Side-chain swaps in a minibinder against a CRM domain-containing protein

The target was a CRM domain-containing protein from Betaproteobacteria, and the sequence used may represent one domain of it.

Target sequence: MLTLTVLQRQNLKARAHALNPVVMIGNAGLTPSVLDEIRRALKSHELIKIRAGGERAEREVMLLEICETLDAAPVQHIGKILVVYQPQEDEPEKKPTKRKGKPLTKKQMGSSSR

Starting minibinder, 74 residues: SEARRRAIYAIYNEIIRRILGEGEPEAALIVVSLFRRSRDPREFYEAVEEHFRRRNPRLWRILEPILRRMLALQ

The two are predicted to dock like this:
């Protein structure tokens, strides 16, 4: 299980506010298929919402199990929503396209330096 | 196989729900940890027995027949 500082968790809660759930855990509970779906969602988005039924105690167990199994961090549990974070280790931006840029400047482009 | 893995997880989820239905949330968390550390149903059975048989014999008596159903899937 990944652990977060208080500041990290607060920042992630703020980022999660606008998200919609991308995984639903149904009556069958936390199954291998659901775990694989969560693993894939974390790899694509790093921070996700999961909607899960059952009583709160069962959702707390599922949250722990997800985070232990996938080496992820529990961010939040409100109502029937679990928020989970797994940073990906590749580059800083999964989407580091160059959009940012216009090529920094044409000349600089041409030569980068160095 | 895939079908066997699904059946094992179905019984595992049944165990967690039954423990929570007995009002034992701390025991449920222990079982989550034991299941994650176990390579197969035999190891899981033995780990649950080792932890609960003396510490919580009432819960052990409830769980043991369910755990045997999981063993039968091997």
């Amino acid at each position: 299980m990944l652990t977060l500082t208080v500041l990290q968790r607060q920042n992630l809660k703020a980022r999660a506010h606008a998200l919609n759930p991308v995984v639903m855990i149904g009556n069958a509970g936390l199954t291998p298929s659901v775990l694989d779906e969560i693993r894939r969602a974390l790899k694509s988005h790093e921070l996700i919402k999961i909607r899960a039924g059952g009583e709160r105690a069962e959702r707390e167990v599922m949250l722990l199990e997800i985070c232990e199994t996938l080496d992820a961090a529990p961010v939040q549990h409100i109502g029937k929503i679990l928020v989970v974070y797994q940073p990906q280790e590749d580059e800083p931006e999964k989407k580091p396209t160059k959009r940012k840029g216009k090529p920094l400047t044409k000349k600089q482009m041409g030569s980068s330096s160095r | 196989s895939e079908a066997r893995r699904r059946a094992i997880y179905a019984i595992y989820n049944e165990i967690i729900r039954r423990i929570l239905g007995e009002g034992e949330p701390e025991a449920a968390l222990i079982v989550v940890s034991l299941f994650r550390r176990s390579r197969d149903p035999r190891e899981f059975y033995e780990a649950v027995e080792e932890h609960f048989r003396r510490r919580n014999p009432r819960l052990w008596r409830i769980l043991e027949p369910i755990l045997r159903r999981m063993l039968a899937l091997q």

The site combined a target loop, N27 to T31, with the helical residues P32 and L35 and a helix face running from A57 to T69. That face mixed hydrophobic V61 and L64 with acidic E58, E65 and E68. All structures and effects on binding described here were computed by a structure prediction model, and none was measured in a laboratory.

At the start, the binder's first helix presented R5, Y9, Y12, N13, I16, R17 and L20 to this site, and its second helix added L29, V32 and R36. Each design made one swap in the parent sequence, meaning the best binder up to that point, and was compared with it.

Y9->W, in the first helix, gave a predicted gain. The tyrosine had rested against target P32 and L35, and the tryptophan kept both while reaching L30 and T31 in the adjoining loop. Its larger ring system probably covered this patch more fully. W9 was carried forward.

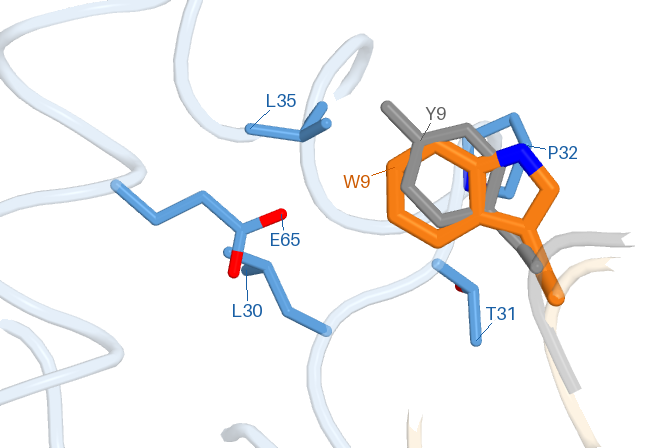
Y9->W beside target L30, T31, P32 and L35, with the old side chain in gray, the new one in orange and target residues in blue. Dashes in these pictures mark polar contacts in a single prediction; the discussion ignores those that don't recur across predictions.

N13->V, one turn along the same helix, made the modelled interaction much weaker. The asparagine had formed a hydrogen bond to the backbone of target L30, and with valine the binder could not be placed reliably. A valine side chain cannot make that bond, which may explain the loss.

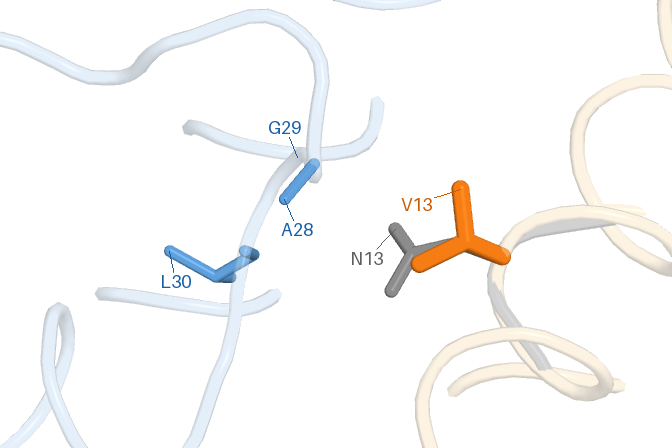
N13->V overlaid on the parent's pose, near target A28, G29 and L30.

D40->S left computed binding about the same. Neither side chain at this binder loop position made a lasting contact with the target, and the parent sequence kept its aspartate.

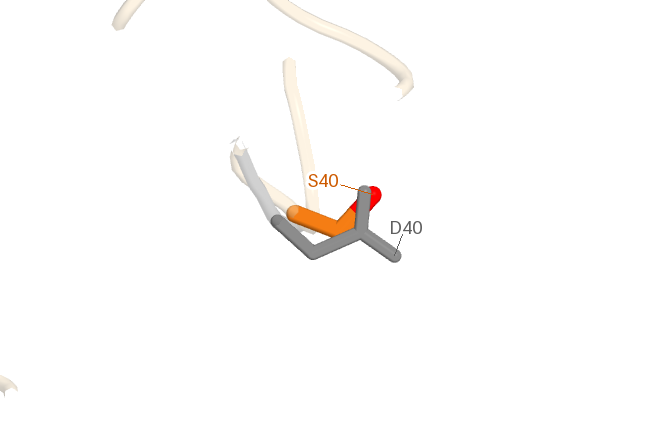
D40->S, with no target residue close enough to be drawn.

With I16->L, computed binding went down sharply. The isoleucine, in the first helix, had only grazed target V61, yet the leucine design had no dependable placement. So light a contact did not explain a loss of this size.

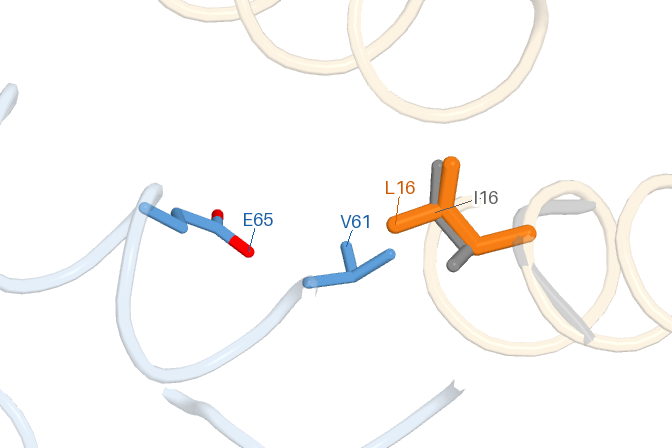
I16->L overlaid on the parent's pose, near target V61 and E65.

W9->H scored far below the parent sequence. The tryptophan had covered target L30, T31, P32 and L35, whereas histidine left the binder's position uncertain. Histidine is smaller and more polar than either tryptophan or tyrosine, which suggested that this patch suited a broad, largely hydrophobic ring.

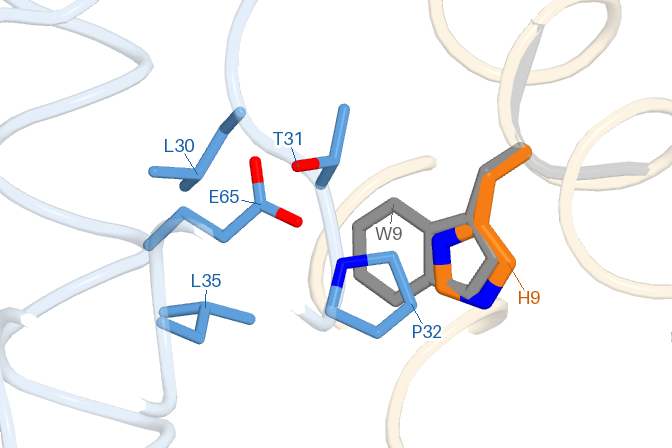
W9->H overlaid on the parent's pose, beside target L30, T31, P32 and L35.

N13->S brought a large predicted loss. The hydrogen bond to the target L30 backbone disappeared, and the serine merely brushed target V61 and E65. The binder also shifted, taking its R5 off target P32 and its W9 off target L30 and T31. Serine can form hydrogen bonds, but it was probably too short to hold the loop as asparagine had.

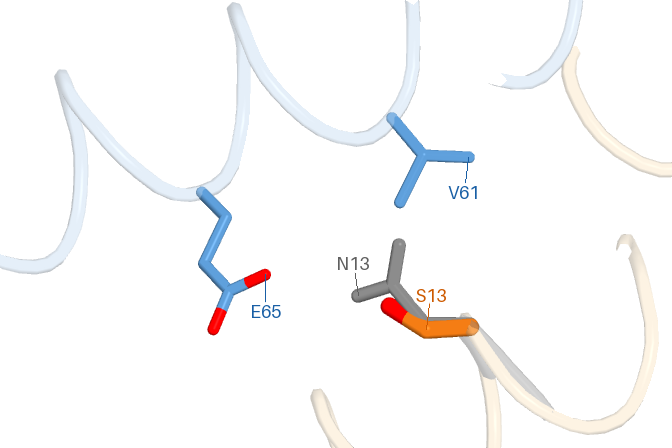
N13->S near target V61 and E65, with the old binder laid onto the new pose.

N13->E was computed to be strongly unfavorable. No reliable complex emerged to replace the one in which asparagine had bonded to target L30. Glutamate is longer, carries a charge and lacks the amide's hydrogen bond donor, and any of these could have made it a poor partner for the loop backbone.

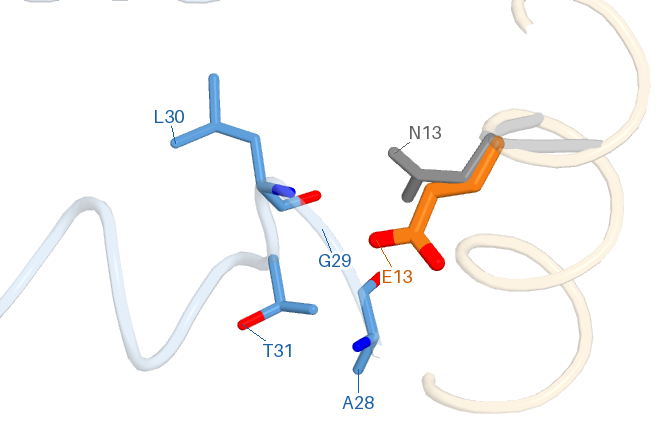
N13->E overlaid on the parent's pose, near target A28, G29, L30 and T31.

R5->V, near the start of the first helix, made the modelled interaction stronger. The arginine had lain against target P32, which the valine touched only lightly, so the contacts did not account for the gain. One possibility is that a compact nonpolar group sat more comfortably beside the proline than a long charged one. V5 joined W9 in the parent sequence.

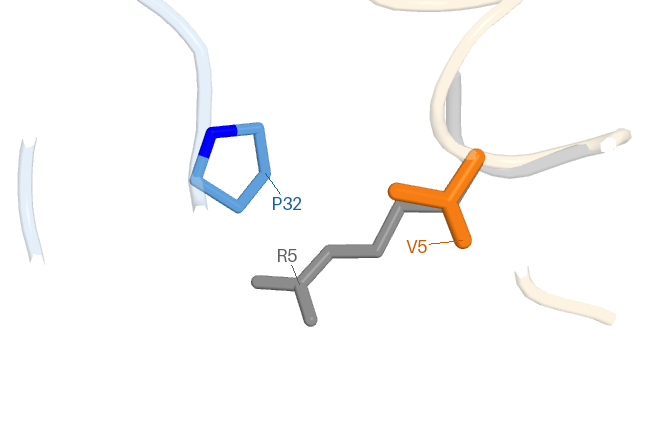
R5->V beside target P32.

Y12->I sent computed binding far down. The tyrosine, in the first helix, had both leaned on target E65 and formed a hydrogen bond with it. Isoleucine made only a glancing contact with target V61, and the binder adopted a different pose. Removing a polar partner for the glutamate was a likely cause.

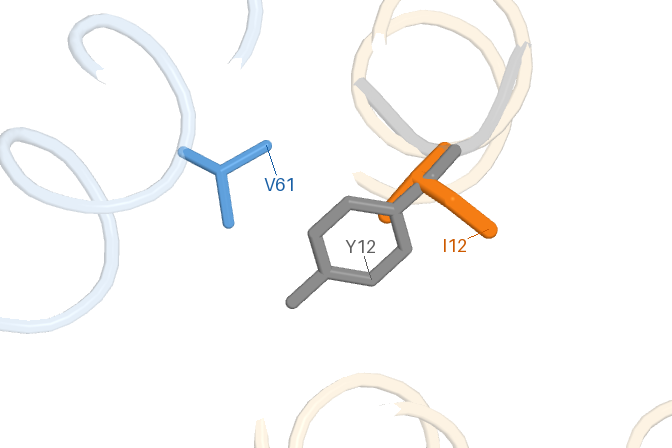
Y12->I near target V61, with the old binder laid onto the new pose.

N13->W produced a large predicted loss. In the parent sequence, the asparagine now bonded to the backbones of both target A28 and L30. Tryptophan kept the L30 bond and pressed against target G29, L30, E58, V61 and M62, but the binder moved. Its I16 settled onto target V61 and its R36 paired with target E65, while its R17 lost a backbone bond to target N27 and its L20 and L29 both left V61. The bulky ring appeared to make its new contacts at the expense of more useful ones.

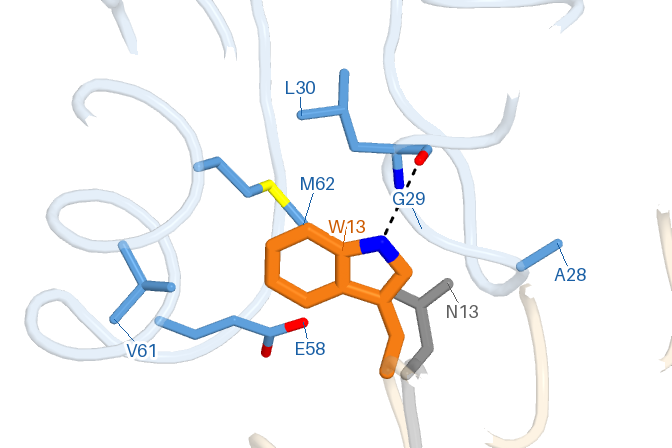
N13->W among target A28, G29, L30, E58, V61 and M62.

E50->R, in the third helix, scored about level with the parent sequence. Neither residue engaged the target steadily. A salt bridge appeared elsewhere, between binder R36 and target E68, without an evident benefit, and the swap was not kept.

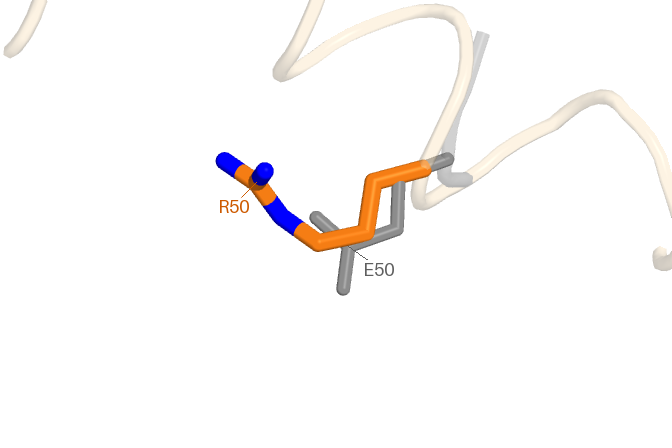
E50->R, with no target residue within drawing distance.

R17->L weakened the modelled interaction greatly. From the first helix, the arginine had bonded to the backbone of target N27 and lain along E58, forming a salt bridge with it. Leucine could supply neither polar interaction, which probably explained why the design had no trustworthy pose.

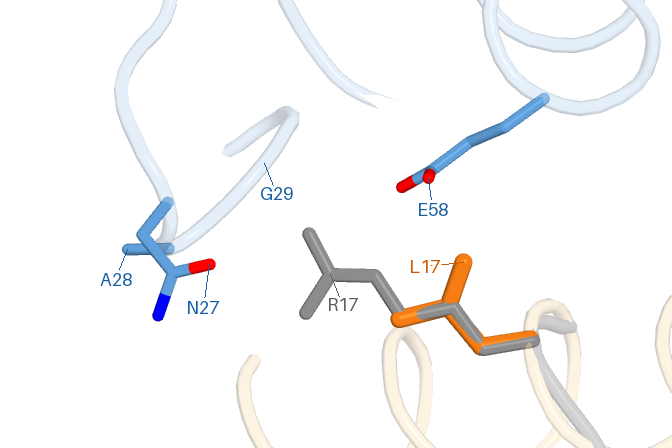
R17->L overlaid on the parent's pose, near target N27, A28, G29 and E58.

L29->Q, in the second helix, was computed to be unfavorable. The leucine had spanned target V61 and L64, but glutamine retained only L64, and the binder shifted. A polar amide was presumably a poorer match for these hydrophobic side chains.

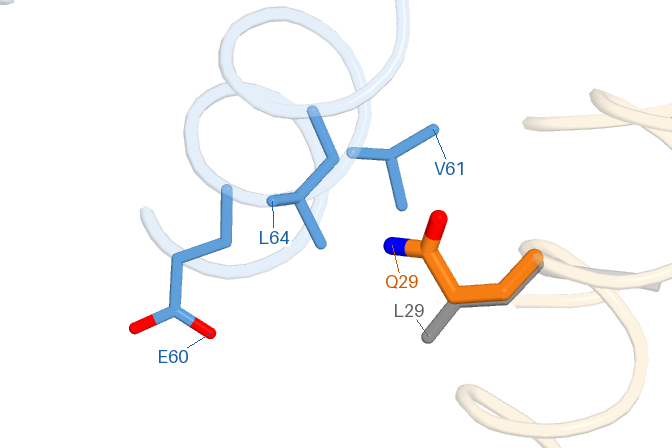
L29->Q beside target E60, V61 and L64.

L20->F, toward the end of the first helix, scored far below the parent sequence. Phenylalanine met the same target residues as leucine, A57, E58 and V61, but in an altered pose. Binder R17 lost its packing and salt bridge with target E58, and binder L29 came away from target L64. New contacts from binder I8, F35 and P41 to M109, near the target's C-terminus, did not compensate. The ring may have been too bulky to fit without displacing its neighbors.

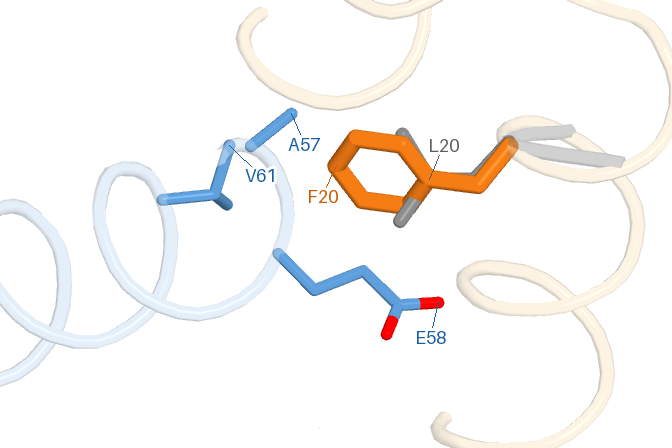
L20->F near target A57, E58 and V61, with the old binder laid onto the new pose.

With L20->M, computed binding fell steeply. The leucine's seat on target A57, E58 and V61 gave way to a complex that could not be modelled with confidence. Together with the phenylalanine result, this suggested that hydrophobic character was not enough here and that leucine's shape mattered.

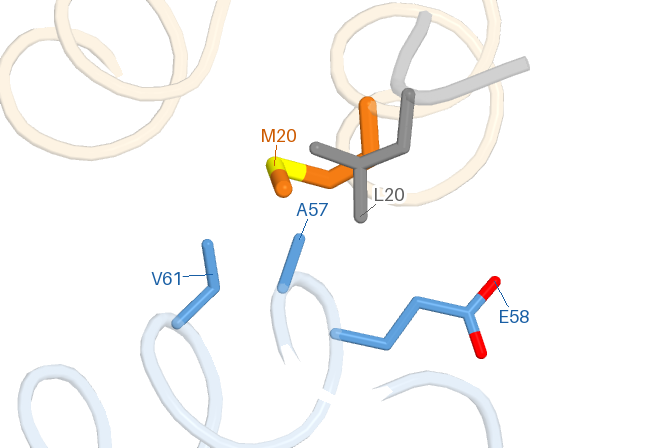
L20->M beside target A57, E58 and V61.

R36->Y, in the second helix, led to a large predicted loss. The arginine had rested on target E68, and the tyrosine design found no well-defined position. A flexible, positive side chain may have suited this acidic end of the site better than a rigid ring, although R36 formed no salt bridge in this parent.

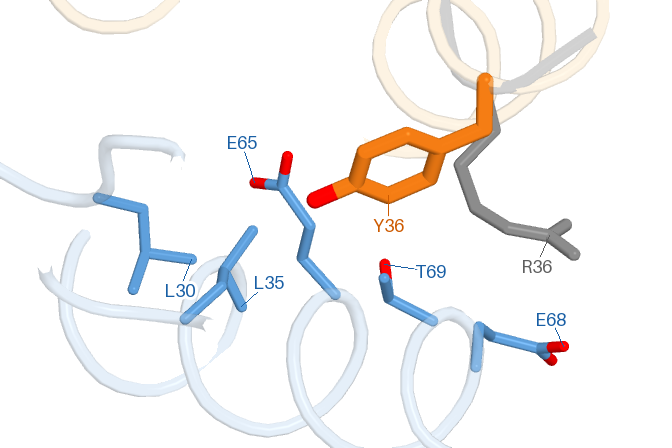
R36->Y overlaid on the parent's pose, near target E65, E68 and T69.

N13->Y was computed to be highly unfavorable. The swap removed the amide that had bonded to the target backbone at A28 and L30, and the binder's placement became unreliable. As with valine, serine, glutamate and tryptophan, the likeliest reading was that this spot needed both asparagine's size and its bonding geometry.

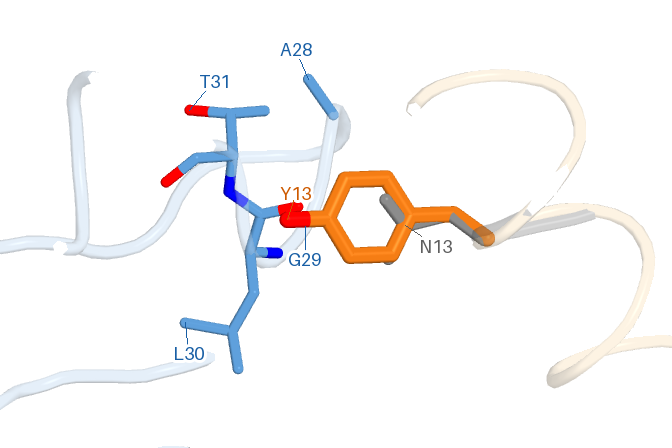
N13->Y overlaid on the parent's pose, near target A28, G29, L30 and T31.

With Y12->R, computed binding went up. The tyrosine's hydrogen bond and packing against target E65 were replaced by a salt bridge to the same residue. Given the loss with isoleucine, the position seemed to reward a polar partner for the glutamate, especially one of opposite charge. R12 entered the parent sequence alongside V5 and W9.

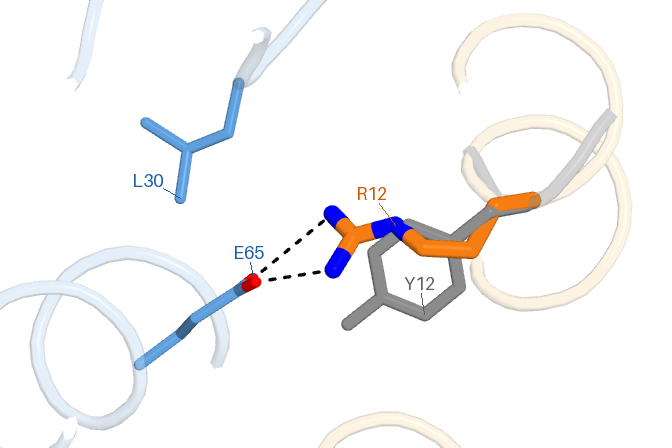
Y12->R beside target L30 and E65.

R17->L, now made in the parent sequence carrying R12, left the modelled interaction much weaker. This time the binder could be placed, and the leucine still lay against target E58, but the salt bridge and the backbone bond to target N27 were gone. Packing alone apparently could not replace them, and R17 stayed.

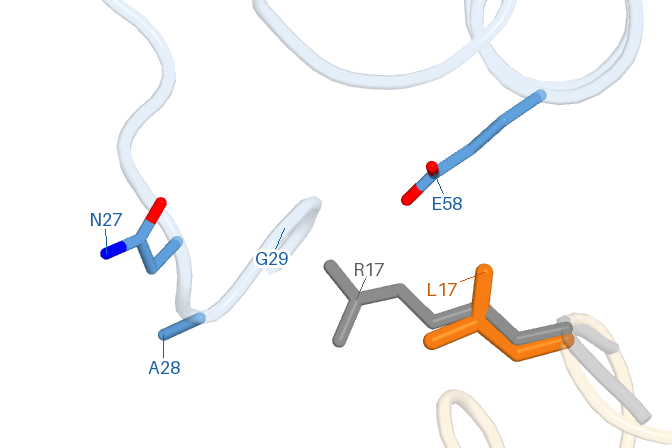
R17->L beside target N27, A28, G29 and E58.

The best design overall was R5->V/Y9->W/Y12->R. It scored far above the starting binder, and its interface was predicted with confidence.

Final sequence: SEARVRAIWAIRNEIIRRILGEGEPEAALIVVSLFRRSRDPREFYEAVEEHFRRRNPRLWRILEPILRRMLALQ

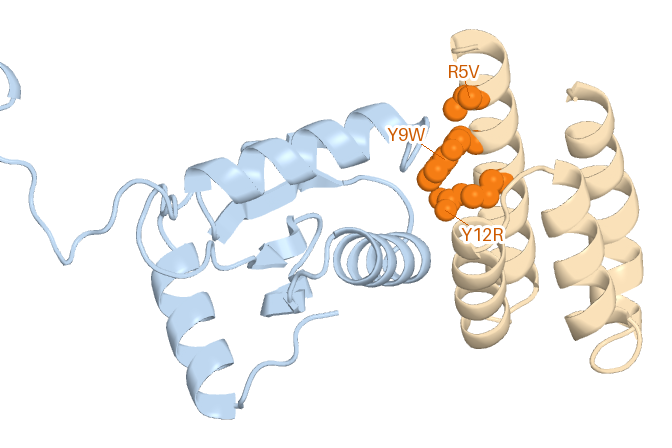
The whole final complex, with the target in pale blue, the binder in pale orange and the side chains of R5->V/Y9->W/Y12->R as orange spheres.

The predictions favored a binder that held the target's loop and the neighboring helix face together. On the loop side, they favored tryptophan at binder position 9 to cover target L30, T31, P32 and L35, and asparagine at 13 to bond to the A28 and L30 backbone. Arginine at binder position 17 linked the two surfaces through target N27 and E58, and arginine at 12 paired with target E65. Binder leucines at 20 and 29 covered the hydrophobic stretch around target V61, while binder V32, which was never varied, rested on target E65. Valine was preferred to arginine at binder position 5, and binder I16 and R36 were worth keeping despite their modest contacts.

The predictions disfavored every replacement tried for binder N13, aliphatic side chains in place of the polar ones at 12 and 17, histidine at 9, glutamine at 29, and phenylalanine or methionine at 20. Swaps away from the interface, at binder positions 40 and 50, changed little. A larger ring was favored where it extended an existing contact, and disfavored where it shifted the binder and broke contacts nearby.